The target is a DUF5666 domain-containing protein from the bacterial family Ectothiorhodospiraceae, and the sequence used here may represent just one domain of it.

Target sequence: MRGTVTLFNSEDGVAAVETEHGEFTVLGIMDDDAVAVGDIITGDLESLDYQVMNNETRGVSLSVYVEDTELPLEEAEQKLQ

Its binding site spreads across strands, loops and a helical stretch. Acidic residues such as Asp12, Asp49, Glu67 and Asp68 lie among nonpolar and aromatic ones, including Val14, Met30, Leu48, Tyr50 and Tyr65. The binder is an antibody Fv, made of heavy chain (HC) and light chain (LC) variable domains.

Starting design: VH: QVQLQESGPGLVKPSETLSLTCTVSGFPVSLFYLHWVRQAPGKGLEWLGVIRSKGRTYYNTPFTSRLTISVDTSKNQFSLKLSSVTAADTAVYYCARIRGANFDHWGQGTLVTVSS VL: EIVLTQSPDFQSVTPKEKVTITCRASQSVMLALHWYQQKPDQSPKLLIKHGSTLASGIPSRFSGSGSGTDFTLTINSLEAEDAATYYCQQSYGSQKTFGQGTKLEIK

Antibody residues always carry the prefix HC or LC, and unprefixed residues belong to the target. Numbering runs sequentially along each chain and follows no antibody scheme. Every structure is modeled, and every binding outcome is a prediction drawn from those models, not a measurement.

## Design 1: HC Arg99Tyr

The binder with HC Arg99Tyr is predicted to be far weaker than the starting design. In CDR-H3, the arginine lies against Asp12 and Val14, forms a salt bridge with Asp12, and hydrogen-bonds to the backbone of Lys79 and Gln81. The variant cannot be placed reliably on the target, but tyrosine plausibly lacks the charge and multiple hydrogen-bond donors this network needs.

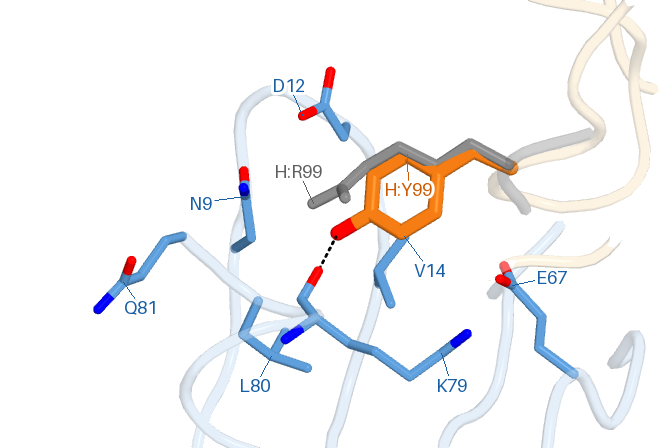
HC Arg99Tyr is shown with the old side chain in gray, the new one in orange, and target residues including Asp12, Val14 and Lys79 in blue. The close-ups each come from a single predicted structure, whose polar contacts are dashed; the text goes by what most predictions agree on, which may be fewer bonds.

## Design 2: HC Gly100Tyr

The predicted outcome of HC Gly100Tyr is a large loss of target engagement. This CDR-H3 glycine hydrogen-bonds to Glu67 through its backbone. Modeling yields no trustworthy complex for the variant, perhaps because such a close backbone approach leaves no room for a ring.

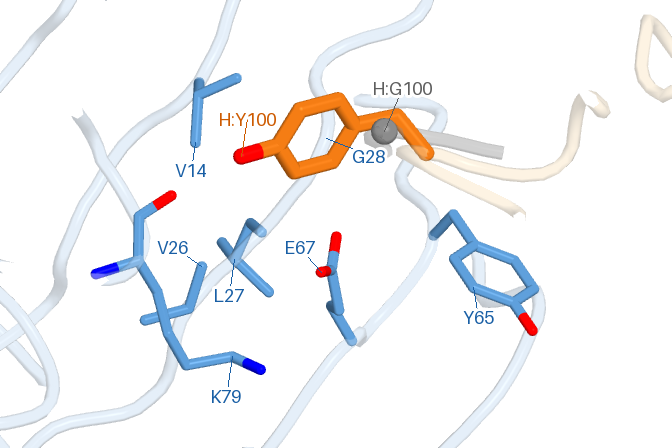
HC Gly100Tyr is shown with target Val14, Gly28, Tyr65 and Glu67.

## Design 3: LC Met30Asp

One would expect the LC Met30Asp variant to bind far more tightly than the starting design. The CDR-L1 methionine rests against Tyr50 and Val52. Aspartate gives up Val52 but stays against Tyr50 and hydrogen-bonds to both Tyr50 and Ser63, while LC Ser91 gains contact with Tyr65. A carboxylate probably suits the two target hydroxyls better than a nonpolar chain does. This becomes the best design so far, and the replacement is carried forward.

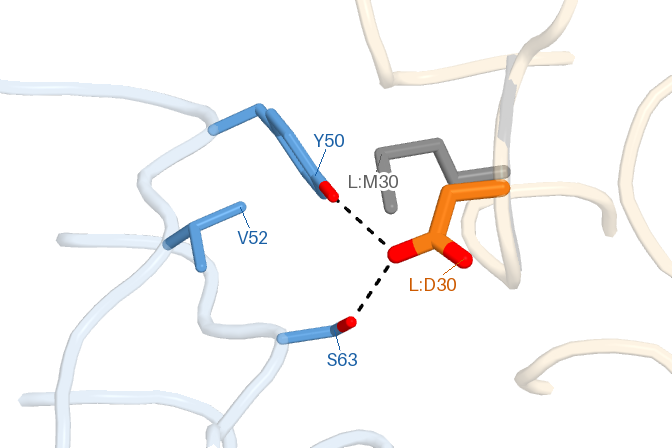
LC Met30Asp is shown with target Tyr50, Val52 and Ser63.

## Design 4: LC Leu31Phe

With LC Leu31Phe, the binder is modeled as much weaker than the best design so far. The CDR-L1 leucine touches target Met30 and Asp31, whereas phenylalanine keeps only Met30. A rigid ring may fit this target loop less well than a branched aliphatic chain.

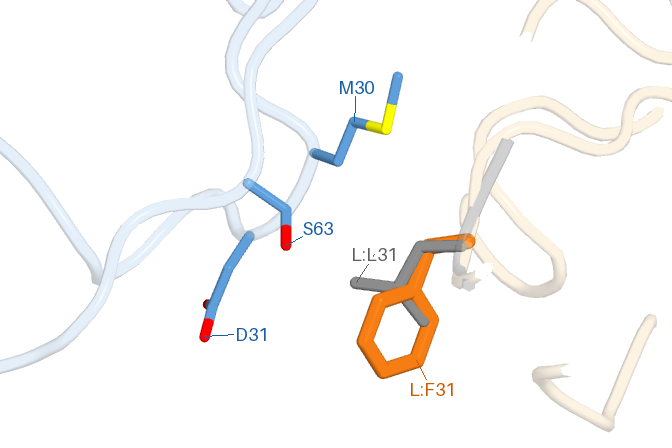
LC Leu31Phe is shown with target Met30, Asp31 and Ser63.

## Design 5: HC Tyr33Asn

HC Tyr33Asn brings essentially no change in predicted engagement. The CDR-H1 tyrosine lies against Glu67 and Asp68 and hydrogen-bonds to the Glu67 backbone. Asparagine keeps that bond without the packing. Elsewhere, HC Phe32 meets Lys79 and HC Lys54 bonds to the Thr69 backbone, while LC Ser91 leaves Tyr65. Gains and losses appear to cancel, and the replacement is not kept.

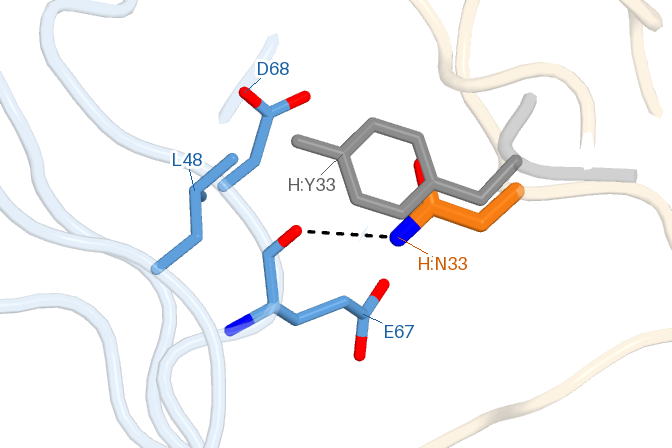
HC Tyr33Asn is shown with target Leu48, Glu67 and Asp68.

## Design 6: LC Ser56Asn

The LC Ser56Asn variant is expected to bind about as tightly as the best design so far. This CDR-L2 serine has no consistent partner on the target, and asparagine only grazes Glu11. The position seems too peripheral to matter much, and serine stays.

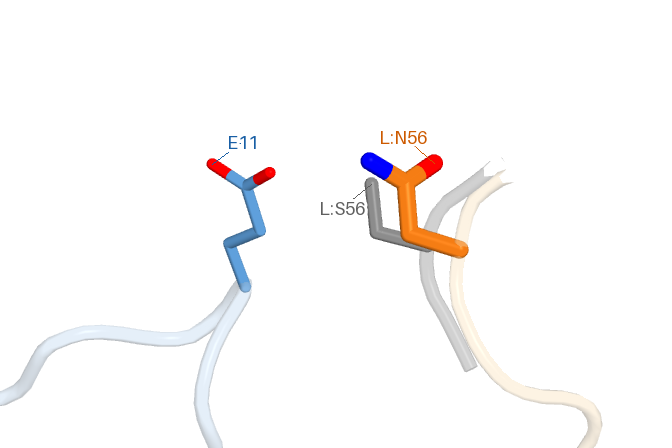
LC Ser56Asn is shown with target Glu11.

## Design 7: LC Tyr92Phe

The binder with LC Tyr92Phe is predicted to be comparable to the best design so far. Either ring at this CDR-L3 position sits against Tyr50, suggesting that the binder's hydroxyl adds little. LC Ser91 loses its contact with Tyr65 at no evident cost. Tyrosine is retained.

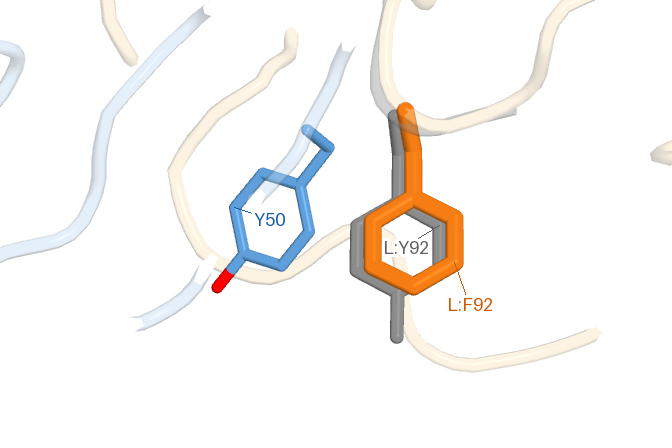
LC Tyr92Phe is shown with target Tyr50.

## Design 8: HC Gly100Val

The computed result of HC Gly100Val is a large loss of engagement. Valine preserves the backbone bond to Glu67 and adds contact with Gly28, but its neighbors rearrange. HC Arg99 gains a salt bridge to Glu67 while losing its packing against Asp12 and its bond to the Leu80 backbone. HC Tyr33 leaves Asp68, and HC Phe32 meets Lys79. As with tyrosine, added bulk probably disturbs how CDR-H3 sits, at a cost the new contacts cannot repay.

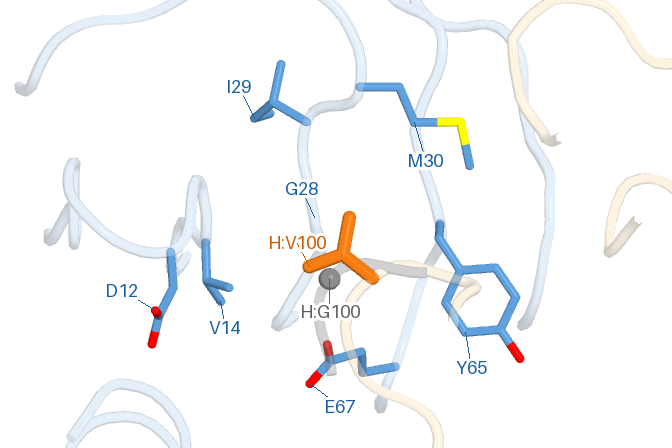
HC Gly100Val is shown with target Asp12, Gly28 and Glu67.

## Design 9: HC Tyr33Phe

One would expect HC Tyr33Phe to weaken binding relative to the best design so far. Phenylalanine still covers Glu67 and Asp68 and also reaches Leu48, and HC Phe32 meets Lys79, but the hydrogen bond to the Glu67 backbone disappears. Since asparagine is tolerated, polarity seems more useful than packing beside these acidic residues.

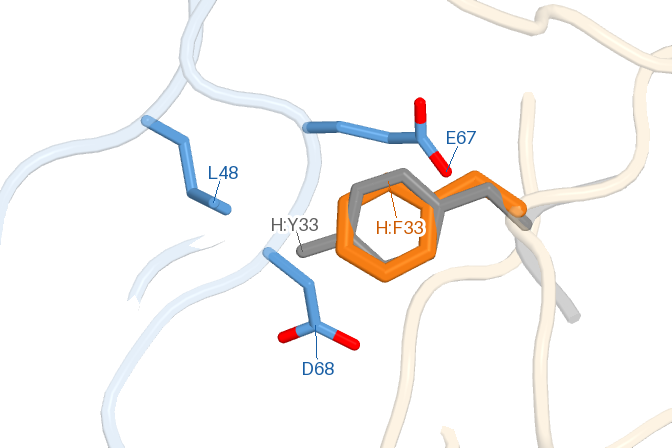
HC Tyr33Phe is shown with target Leu48, Glu67 and Asp68.

## Design 10: LC Leu31Tyr

The binder with LC Leu31Tyr is predicted to be weaker than the best design so far. Leucine's packing against target Met30 and Asp31 gives way to glancing contact with Met30 and Ser63, and LC Ser91 loses Tyr65. This second aromatic replacement supports the inference that leucine's shape fits better.

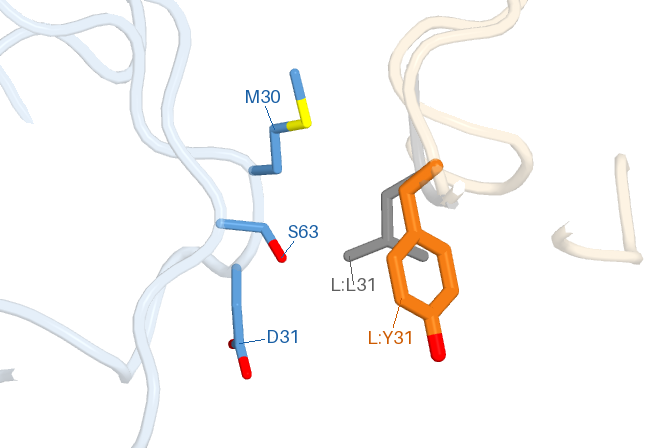
LC Leu31Tyr is shown with target Met30, Asp31 and Ser63.

## Design 11: HC Arg99Tyr

In the design carrying LC Asp30, HC Arg99Tyr gives a predicted loss of engagement. Tyrosine keeps the packing against Asp12 and Val14 and the bond to the Lys79 backbone, and both it and HC Phe32 now lie against Lys79. However, the Asp12 salt bridge and the bonds to the Leu80 and Gln81 backbone vanish, which likely explains the decline. HC Arg52 also leaves Leu48, and LC Ser91 leaves Tyr65.

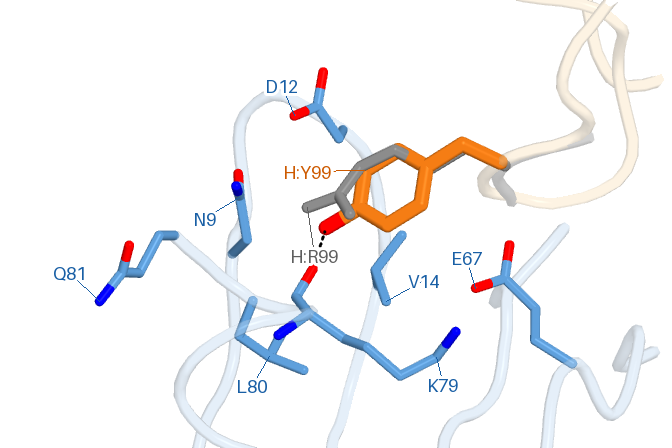
HC Arg99Tyr is shown with target Asp12, Val14, Lys79, Leu80 and Gln81.

## Design 12: LC Ser94Lys

The LC Ser94Lys variant is expected to bind more tightly than the best design so far. The CDR-L3 serine scarcely reaches Asp49, whereas lysine forms a salt bridge with it. Greater length and a complementary charge plausibly account for the gain. The replacement is carried forward alongside LC Met30Asp.

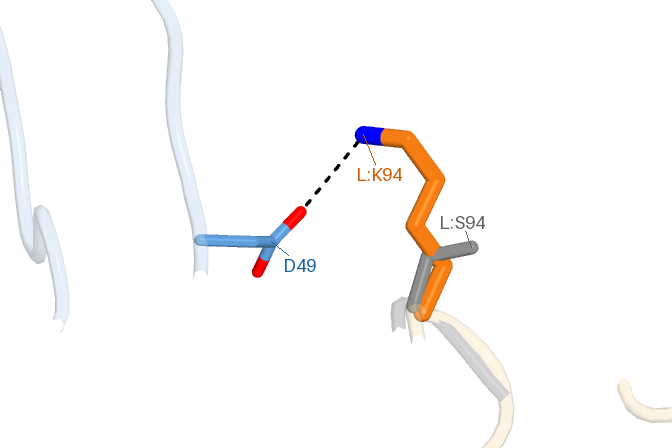
LC Ser94Lys is shown with target Asp49.

## Design 13: LC Ala32Arg

With LC Ala32Arg, the binder is predicted to be far weaker than the best design so far. The CDR-L1 alanine nestles against target Met30. No dependable arrangement emerges for the variant, so its contacts are unknown, but a long, charged side chain may crowd this nonpolar spot.

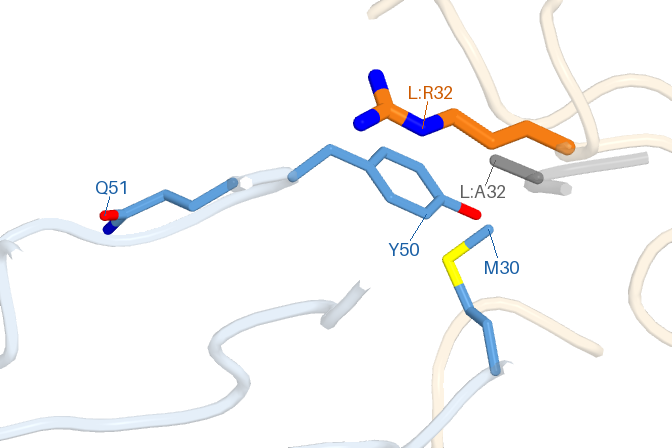
LC Ala32Arg is shown with target Met30, Tyr50 and Gln51.

## Design 14: HC Arg52Tyr

HC Arg52Tyr leaves modeled engagement about the same. Both side chains at this CDR-H2 position rest against Leu48, and tyrosine exchanges the salt bridge to Asp49 for a hydrogen bond. The charge may be dispensable because LC Lys94 also pairs with Asp49. Arginine stays.

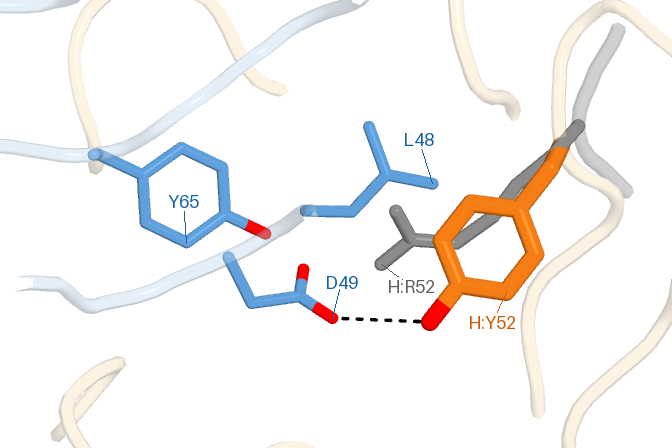
HC Arg52Tyr is shown with target Leu48, Asp49 and Tyr65.

## Design 15: LC Ser91Tyr

One would expect the LC Ser91Tyr variant to bind much more weakly than the best design so far. The CDR-L3 serine touches Tyr65, and tyrosine extends to target Met30 as well. However, LC Leu31 and LC Ala32 both lose Met30, with the alanine meeting Tyr50 instead. The ring appears to win its contact by displacing better ones.

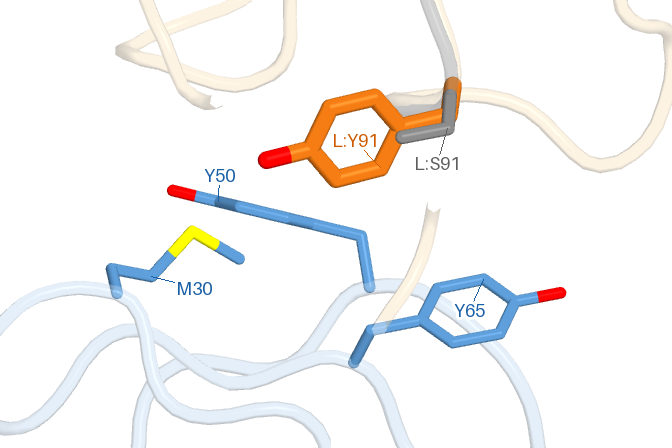
LC Ser91Tyr is shown with target Met30, Tyr50 and Tyr65.

## Design 16: HC Tyr33Ser

The binder with HC Tyr33Ser is predicted to be stronger than the best design so far. In that parent design, tyrosine lies against Glu67 and Asp68 and hydrogen-bonds to Asp68. Serine merely brushes Glu67, but HC Lys54 in CDR-H2 gains a salt bridge to Asp68 and a bond to the Thr69 backbone. The benefit is probably indirect, with a small polar residue letting the lysine approach. Asparagine, in an earlier background, brings the Thr69 bond without this salt bridge. Serine is carried forward.

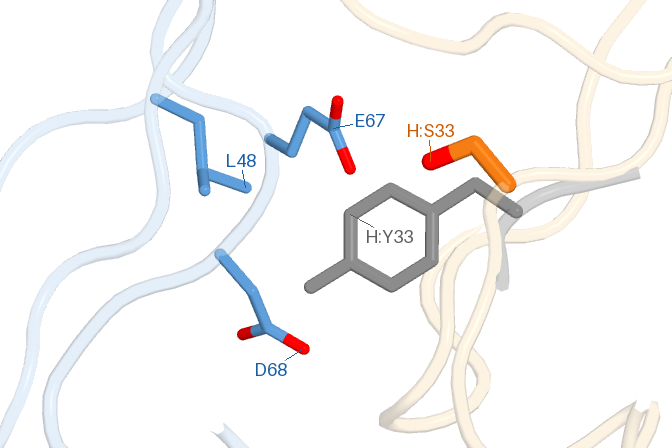
HC Tyr33Ser is shown with target Leu48, Glu67 and Asp68.

## Design 17: HC Arg99Tyr

With HC Ser33 and LC Lys94 now present, the predicted outcome of HC Arg99Tyr is again a loss. Tyrosine retains contact with Asp12, Val14 and the Lys79 backbone but forfeits the salt bridge and the bonds to Leu80 and Gln81. HC Ala101 also stops touching target Met30, and LC His50 loses its bond to that residue's backbone. The preference for arginine thus holds in all three backgrounds.

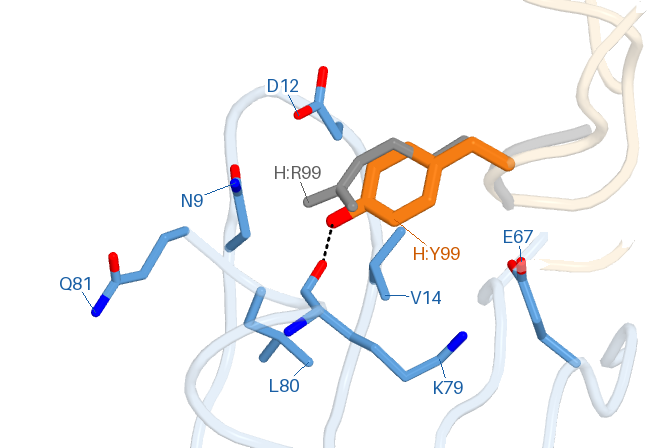
HC Arg99Tyr is shown with target Asp12, Val14, Lys79, Leu80 and Gln81.

## What the predictions favor

The best design overall is design 16, which combines LC Met30Asp + LC Ser94Lys + HC Tyr33Ser. Its interface is modeled with confidence, and it is predicted to bind far better than the starting design.

Final design: VH: QVQLQESGPGLVKPSETLSLTCTVSGFPVSLFSLHWVRQAPGKGLEWLGVIRSKGRTYYNTPFTSRLTISVDTSKNQFSLKLSSVTAADTAVYYCARIRGANFDHWGQGTLVTVSS VL: EIVLTQSPDFQSVTPKEKVTITCRASQSVDLALHWYQQKPDQSPKLLIKHGSTLASGIPSRFSGSGSGTDFTLTINSLEAEDAATYYCQQSYGKQKTFGQGTKLEIK

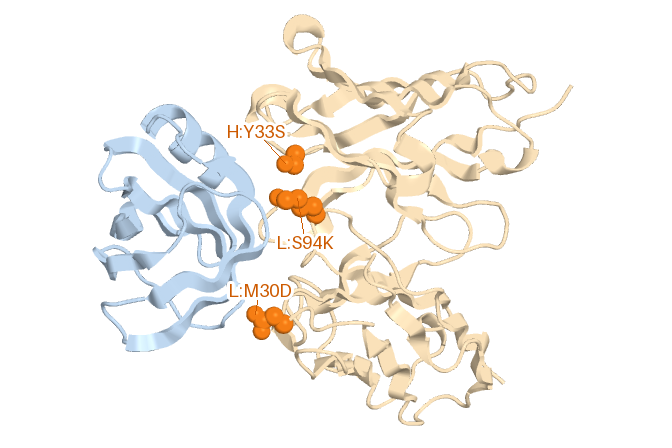
The whole final complex is shown with the target in pale blue, the binder in pale orange, and side chains that differ from the start as orange spheres.

The predictions favor positive side chains facing the target's acids: HC Arg99 at Asp12, where it also bonds to the backbone of Lys79 through Gln81, LC Lys94 at Asp49, and apparently HC Lys54 at Asp68, helped by a small polar serine at HC 33. The hydroxyls of Tyr50 and Ser63 are better served by a hydrogen-bond acceptor, LC Asp30.

Where the proteins fit closely, the models favor keeping HC Gly100, the small LC Ala32 and LC Ser91, and the aliphatic LC Leu31 against target Met30. HC 52, LC 56 and LC 92 each tolerate the one alternative tried. The changes to avoid are added bulk at the close-fitting positions, a wholly nonpolar ring at HC 33, and the exchange of HC Arg99's polar network for aromatic packing.